Researcher: The target is ferredoxin from Candidatus Aenigmatarchaeota archaeon: MGRYRIEYTRNKCIGAFSCVSIDSDNWTMNDDNKADLVNGKKIQEEKDGQDEIWAVEVELDDPKNLVAGAQACPVNVIKVIDLQTGQVLAP

The starting minibinder is: SREMVRNYITGFRHAVRLAEESLLEKVANRFIRQARKDLRKARDPDVRRMLREFLAMLLRFRAEVRRAQ

This is the structural model for those sequences.
């Protein structure tokens, strides 16, 4: 069982929804045509040149779909970090 | 909007490139569901045409995936 952090820059999402289609456990569609991170917490507001960032930590046996979903984002706004190694697995 | 549909098409192409083969039907189904939902709401004839064309392509893709299984 691995531990991963997902960081998502929501204000830059374009509504391509590749993440939702590959990794439905971690992503949903919002009516504003952006993805939402399941159980995500907003850790930064879009304000004063800063981006709106959401984050969550998850435990998974296999991060394959999490990583593929993040890598499929055409605008590369999803970061996945392996918390046991410190390695950035995506974008 | 037209941009929204173009973004769906881009998202689908990226998802197909990166998803495991076993997931391809689920990927197609997700986009089919969304395209149908948006087609029910869309009023702009150009947006409606683009959604119909995208949906038709998605249905053909899903049929091909099902045959390969």
């Amino acid at each position: 069982m691995g531990r991963y952090r997902i960081e998502y820059t929501r204000n830059k999402c374009i509504g391509a929804f590749s993440c939702v289609s590959i990794d439905s456990d971690n992503w949903t569609m919002n009516d504003d045509n952006k993805a939402d991170l399941v159980n995500g917490k907003k850790i930064q507001e879009e304000k004063d040149g800063q981006d709106e960032i959401w984050a969550v930590e998850v435990e998974l046996d296999d991060p394959k779909n999490l990583v593929a979903g993040a890598q499929a984002c055409p605008v590369n706004v999803i970061k996945v970090i392996d918390l046991q190694t410190g390695q950035v697995l995506a974008p | 909007s037209r941009e929204m549909v173009r973004n769906y098409i881009t998202g689908f192409r990226h998802a197909v490139r990166l998803a495991e083969e076993s997931l391809l039907e689920k990927v197609a189904n997700r986009f089919i569901r969304q395209a149908r939902k948006d087609l029910r709401k869309a009023r702009d004839p150009d947006v409606r045409r683009m959604l119909r064309e995208f949906l038709a392509m998605l249905l053909r893709f899903r049929a091909e995936v099902r045959r390969a299984q």

All structures and effects here come from computation, not from experiment.

The first trial puts phenylalanine in place of the binder's Tyr8, isoleucine in place of Leu23 and isoleucine in place of Phe31. What happens?

Modeller: Tyr8 lies against the target's Phe17 and hydrogen-bonds to its Asn33, Leu23 grazes its Ile22 and Asn65, and Phe31 touches its Ser21. Together the edits are expected to hurt badly. No reliable binding pose emerges, and no single edit can be blamed.

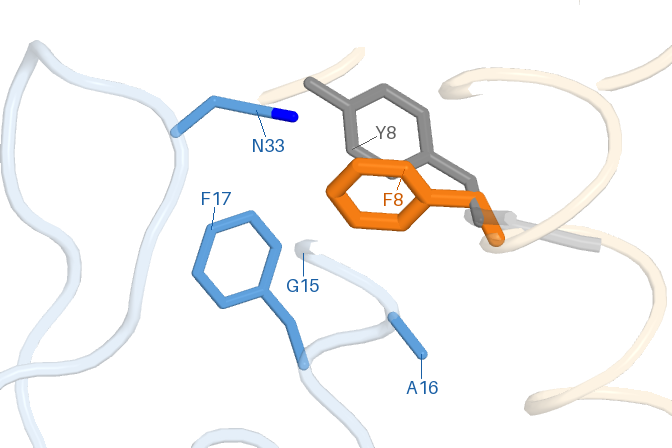
Phenylalanine (orange) in place of Tyr8 (gray) is overlaid on the earlier pose, near target Phe17 and Asn33 (blue). Dashes in these pictures mark polar contacts in a single prediction; a bond that most other predictions lack is treated as absent in the text.

Researcher: What about glutamate in place of Ala15, which sits on the first helix against target Ser18 and Ile22?

Modeller: That is expected to hurt greatly, leaving the binder's placement uncertain. A long, charged side chain probably cannot fit this snug, partly nonpolar spot.

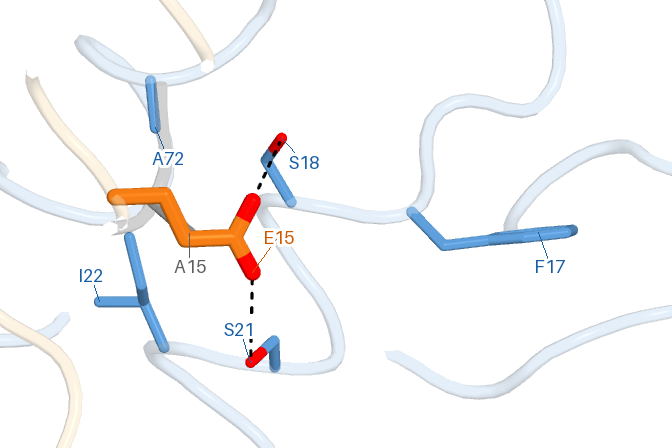
Glutamate in place of Ala15 appears with target Ser18 and Ile22.

Researcher: Next come leucine in place of Asn7, lysine in place of Leu23 and arginine in place of Lys37.

Modeller: Asn7 touches target Ile14 and hydrogen-bonds to its backbone, Leu23 brushes target Ile22 and Asn65, and Lys37 forms a salt bridge with target Asp31. The set is expected to hurt severely, and gives no trustworthy pose. Leucine's side chain cannot hydrogen-bond, which may contribute.

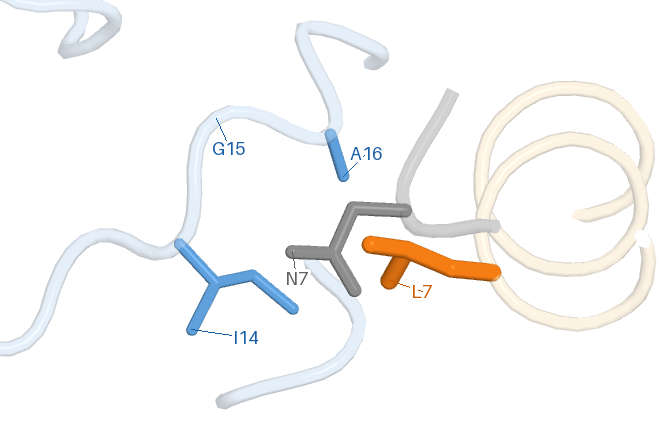
Leucine in place of Asn7 is overlaid on the earlier pose, near target Ile14.

Researcher: And methionine in place of Ala15, leucine in place of Val27 and leucine in place of Gln34?

Modeller: On the target, Ala15 meets Ser18 and Ile22, Val27 meets Ser21, and Gln34 meets Met29. These edits are expected to hurt a great deal. The complex becomes uncertain, perhaps through crowding, though their effects cannot be separated.

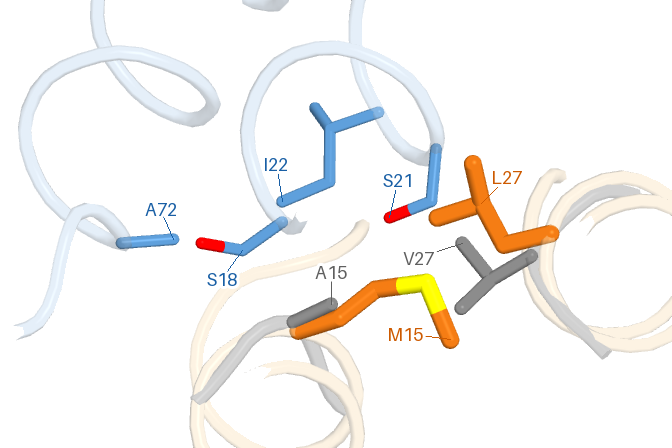
Methionine in place of Ala15 and leucine in place of Val27 are overlaid near target Ser18, Ser21 and Ile22.

Researcher: Ala19, in a binder loop, rests on target Ile22. How does leucine in its place fare?

Modeller: It is expected to hurt sharply. Although leucine suits isoleucine chemically, no dependable pose results. The loop may have trouble accommodating the added bulk.

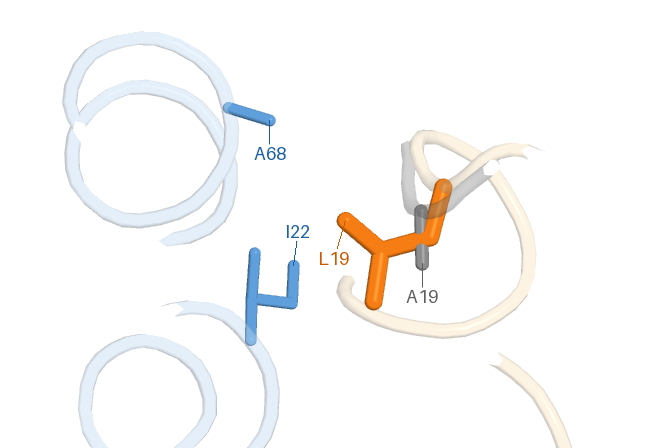
Leucine in place of Ala19 is overlaid near target Ile22 and Ala68.

Researcher: His14, on the first helix, touches target Ala72 and Pro74 and hydrogen-bonds to the Ala72 backbone. What does phenylalanine in its place do?

Modeller: This edit is expected to help, and it is carried forward. The ring keeps both contacts without the hydrogen bond, suggesting that this alanine and proline patch prefers a nonpolar partner.

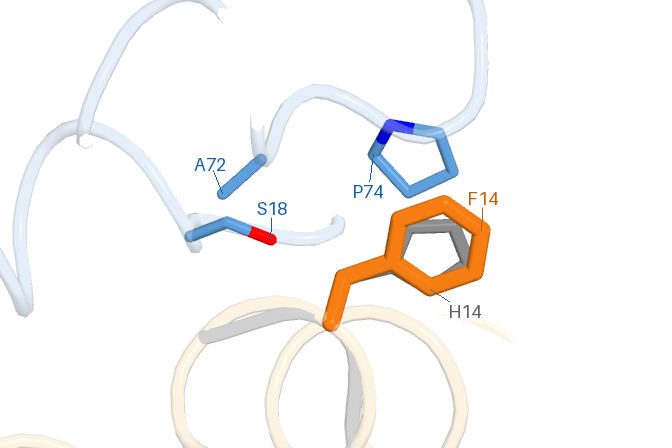
Phenylalanine in place of His14 appears with target Ala72 and Pro74.

Researcher: On that design, what about glutamate in place of Gly11, whose backbone hydrogen-bonds to target Ser18?

Modeller: It is expected to hurt badly, with no convincing pose. The first helix probably passes too close to the target here to admit a sizeable side chain.

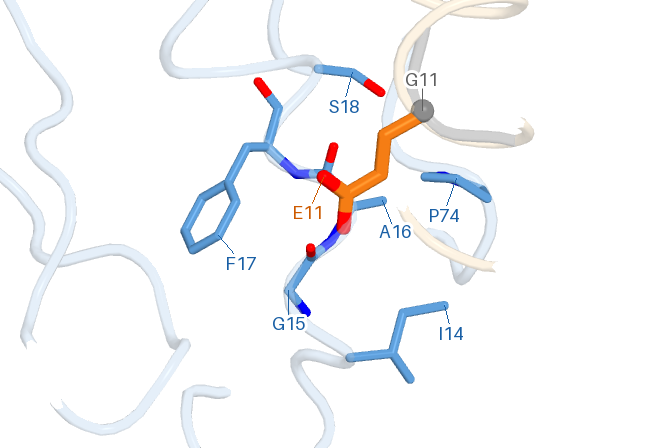
Glutamate in place of Gly11 is overlaid near target Ala16, Ser18 and Pro74.

Researcher: The binder loop's Glu20 lies against target Lys64 in a salt bridge. Suppose lysine takes its place?

Modeller: Reversing the charge is expected to hurt greatly. The placement becomes unreliable, plausibly because attraction to Lys64 turns into repulsion.

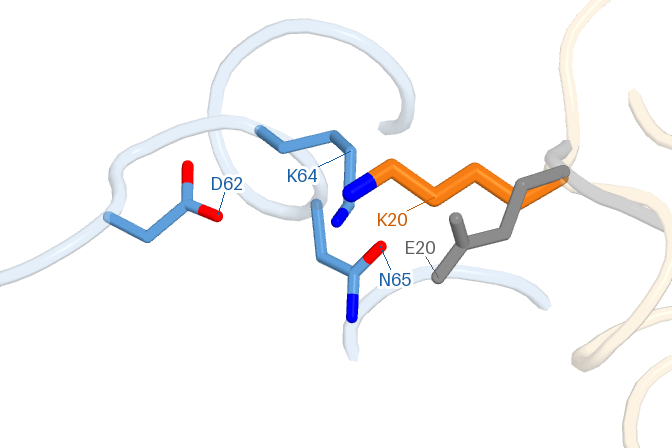
Lysine in place of Glu20 is overlaid near target Asp62, Lys64 and Asn65.

Researcher: How about isoleucine in place of Met4, glutamine in place of Gly11 and threonine in place of Phe31?

Modeller: Met4 skims target Asn33, Gly11 has its backbone bond to target Ser18, and Phe31 leans on target Ser21. The combination is expected to hurt severely and yields no clear pose. Crowding at position 11 could contribute, but this trial does not isolate it.

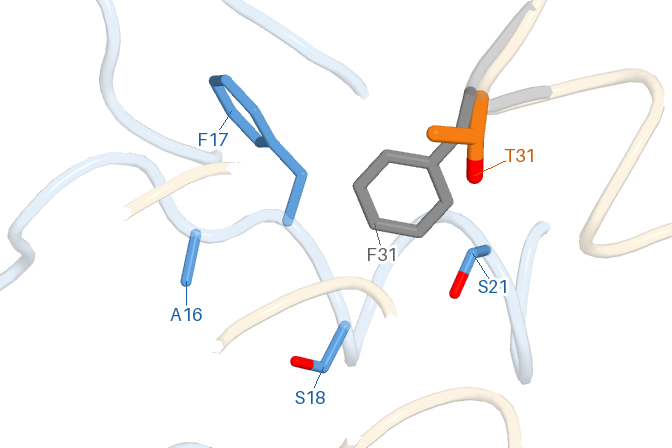
Threonine in place of Phe31 is overlaid near target Phe17 and Ser21.

Researcher: Now take methionine in place of Ala19, tyrosine in place of Arg30 and arginine in place of Gln34.

Modeller: Ala19 touches target Ile22, Arg30 touches target Ser21 and hydrogen-bonds to Ser24, and Gln34 touches target Met29. This set is expected to hurt heavily. Positions 19 and 34 keep their partners, and the tyrosine meets target Phe17, Val20 and Ser21. Binder Met4 gains contact with target Asn33, but the Ser24 bond disappears and Glu20 no longer lies against target Lys64. Those losses may outweigh the gains.

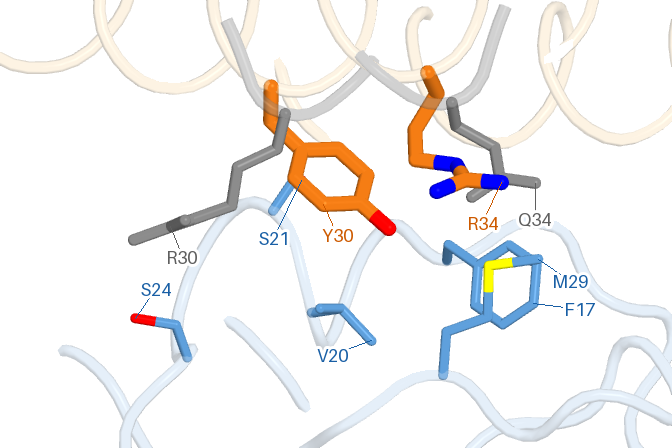
Tyrosine in place of Arg30 and arginine in place of Gln34 appear with target Phe17, Ser24 and Met29.

Researcher: What about arginine in place of Glu20, the salt-bridge partner of target Lys64?

Modeller: It is expected to hurt greatly. Arginine hydrogen-bonds to target Asn65, and Met4 settles against target Asn33, but the bridge is gone. Taken with the lysine result, this suggests position 20 needs its negative charge.

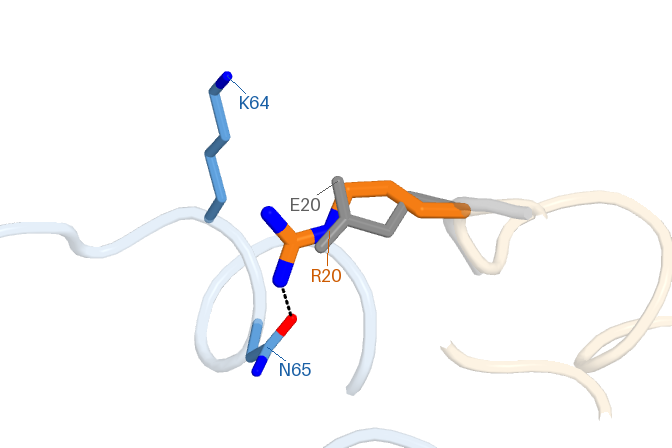
Arginine in place of Glu20 appears with target Lys64 and Asn65.

Researcher: Leu18, on the first helix, contacts target Gln71 and Ala72. What if lysine takes its place?

Modeller: Little difference is expected, so leucine stays. Lysine touches the same residues, its hydrocarbon stem probably standing in for leucine.

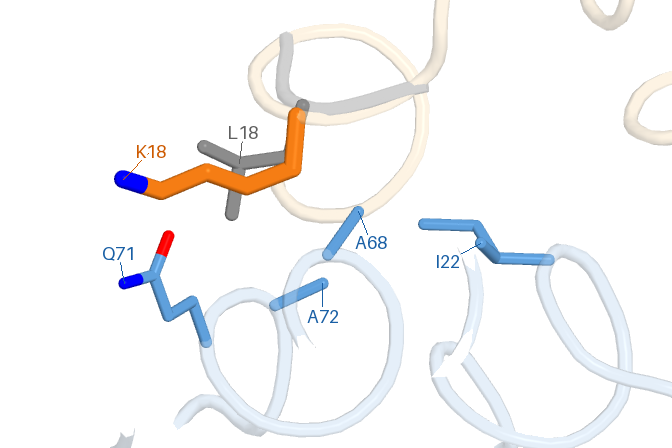
Lysine in place of Leu18 appears with target Gln71 and Ala72.

Researcher: And tyrosine in place of Leu23, which only grazes target Ile22 and Asn65 from the second helix?

Modeller: That is expected to hurt badly. Tyrosine makes fuller contact with Ile22, so the contacts do not explain the result.

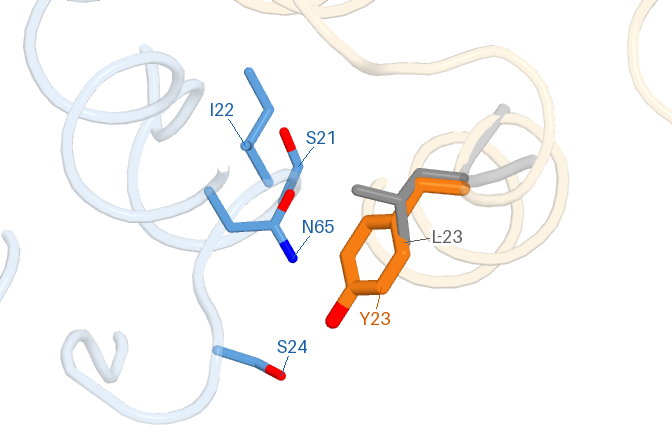
Tyrosine in place of Leu23 appears with target Ile22 and Asn65.

Researcher: Next are valine in place of Leu18, arginine in place of Lys41 and alanine in place of Arg49.

Modeller: Leu18 touches target Gln71 and Ala72, while Lys41 on the second helix and Arg49 on the third have no lasting target contact. The edits are expected to help, and all three join the best design so far. Valine sits against target Ala68 and Ala72, Arg41 forms a salt bridge with target Asp31, and Ala49 has no steady partner. Binder Arg30 also comes to rest on target Phe17 and Ser24. The bridge or valine's fit may be responsible, but neither is isolated.

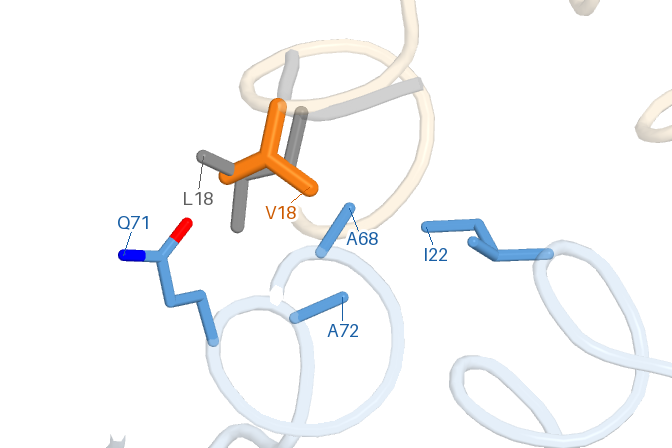
Valine in place of Leu18 appears with target Ala68, Gln71 and Ala72.

Researcher: What follows from valine in place of Phe14, methionine in place of Ala19 and tyrosine in place of Lys37?

Modeller: Phe14 covers target Ala72 and Pro74, Ala19 meets target Ile22, and Lys37 pairs with target Asp31. Changing all three is expected to hurt severely, leaving no credible pose. The lost ring, added loop bulk and lost charge could each matter.

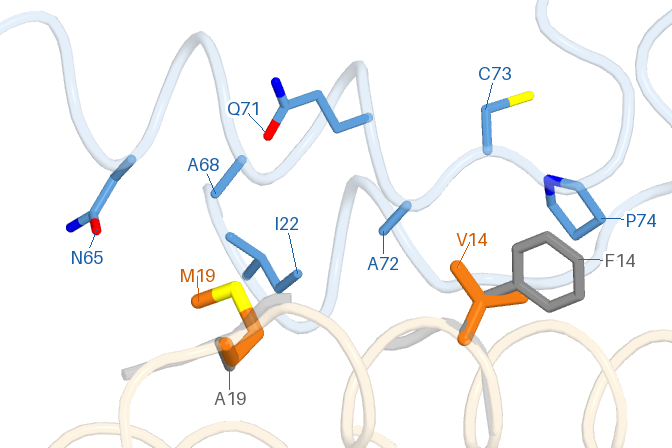
Valine in place of Phe14 and methionine in place of Ala19 are overlaid near target Ile22, Ala72 and Pro74.

Researcher: And isoleucine in place of Gly11, tryptophan in place of Phe14 and phenylalanine in place of Ala19?

Modeller: Gly11 now lightly touches target Ala16, Ser18 and Pro74, while Phe14 still covers target Ala72 and Pro74, and Ala19 meets target Ile22. The trio is expected to hurt greatly. The pose is uncertain, and since every edit adds bulk, crowding is a plausible cause.

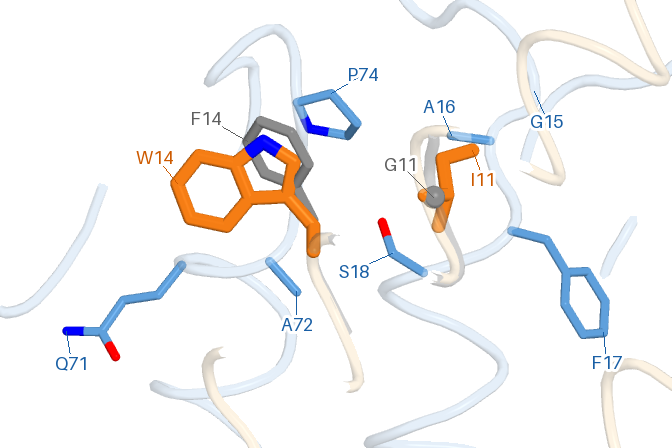
Tryptophan in place of Phe14 and isoleucine in place of Gly11 are overlaid near target Ser18, Ala72 and Pro74.

Researcher: What about tyrosine in place of Ala15, against target Ser18 and Ile22?

Modeller: It is expected to hurt sharply, with no reliable placement. Glutamate, tyrosine and the set containing methionine all fare poorly here, which points to limited room.

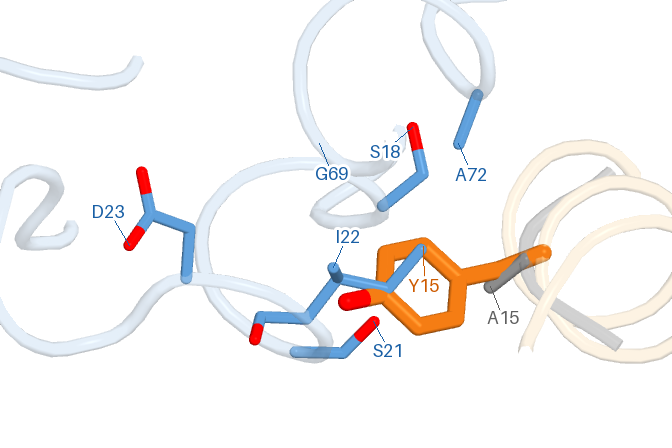
Tyrosine in place of Ala15 is overlaid near target Ser18 and Ile22.

Researcher: Binder Val18 touches target Ala68 and Ala72. How does alanine in its place do?

Modeller: The edit is expected to hurt. Alanine reaches only Ala72, and binder Arg30 loses target Phe17. The side chain is probably too short to span this patch.

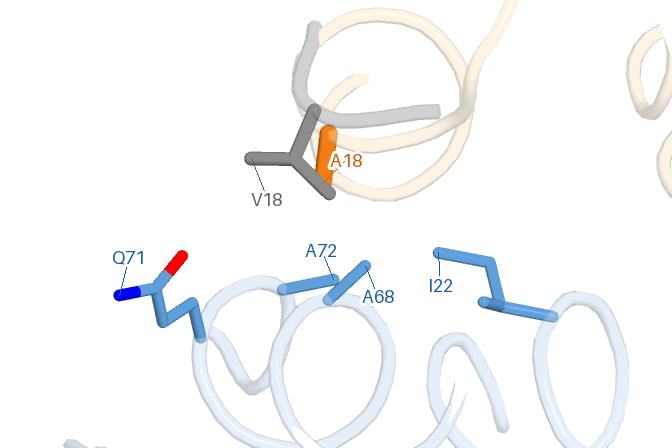
Alanine in place of Val18 appears with target Ala68 and Ala72.

Researcher: And methionine in place of Gln34, which now meets target Phe17 and Met29 from the second helix?

Modeller: It is expected to hurt, although methionine keeps both partners. Met4 gains contact with target Asn33, and Gly11 regains its backbone bond to target Ser18. However, Val27 pulls away from target Ile22, and Arg30 no longer rests on target Phe17 and Ser24. The cost may lie in unsettling these neighbours.

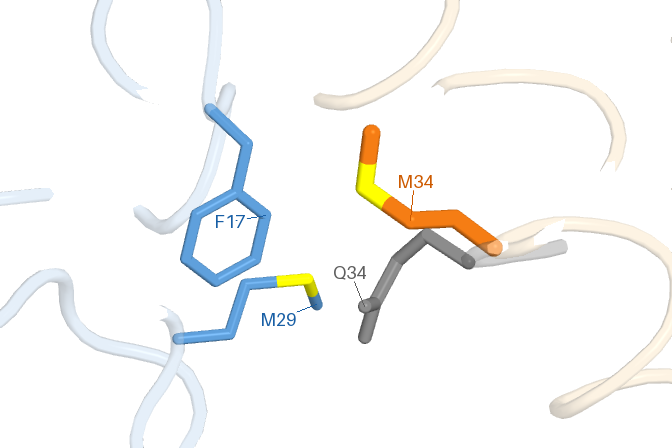
Methionine in place of Gln34 appears with target Phe17 and Met29.

Researcher: Which design is best overall?

Modeller: The one with phenylalanine in place of His14, valine in place of Leu18, arginine in place of Lys41 and alanine in place of Arg49. Together these edits are expected to help greatly relative to the start, and the interface is predicted with confidence.

Its sequence is: SREMVRNYITGFRFAVRVAEESLLEKVANRFIRQARKDLRRARDPDVRAMLREFLAMLLRFRAEVRRAQ

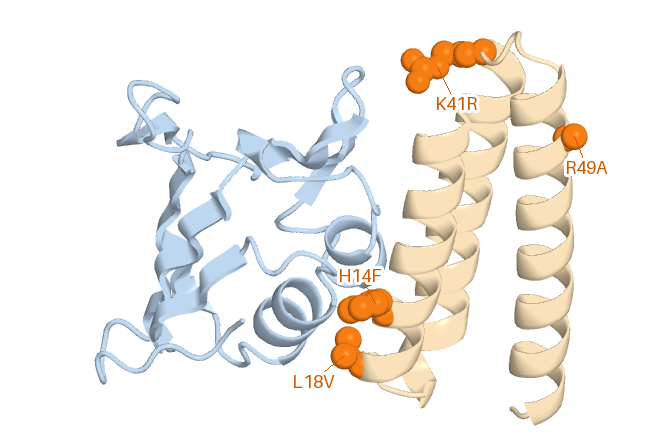
The final complex shows the target in pale blue and the binder in pale orange, with changed side chains as orange spheres.

Researcher: What does this target want from a binder?

Modeller: Along the binder's first helix, the predictions favor phenylalanine at 14 over target Ala72 and Pro74, and something larger than alanine, such as valine, at 18. They favor tiny residues at Gly11, Ala15 and the loop's Ala19, close to target Ser18 and Ile22. Asn7 bonds to the backbone of target Ile14, and the rings of Tyr8 and Phe31 meet target Phe17, though none of these is edited alone.

Among polar contacts, they favor glutamate at 20 facing target Lys64. The best design also has Arg30 bonding to target Ser21 and Ser24, Gln34 beside target Met29, and positive charges at 37 and 41 facing target Asp31.

The predictions argue against bulk at 11, 15 or 19, positive charge at 20, tyrosine at 23 and methionine at 34.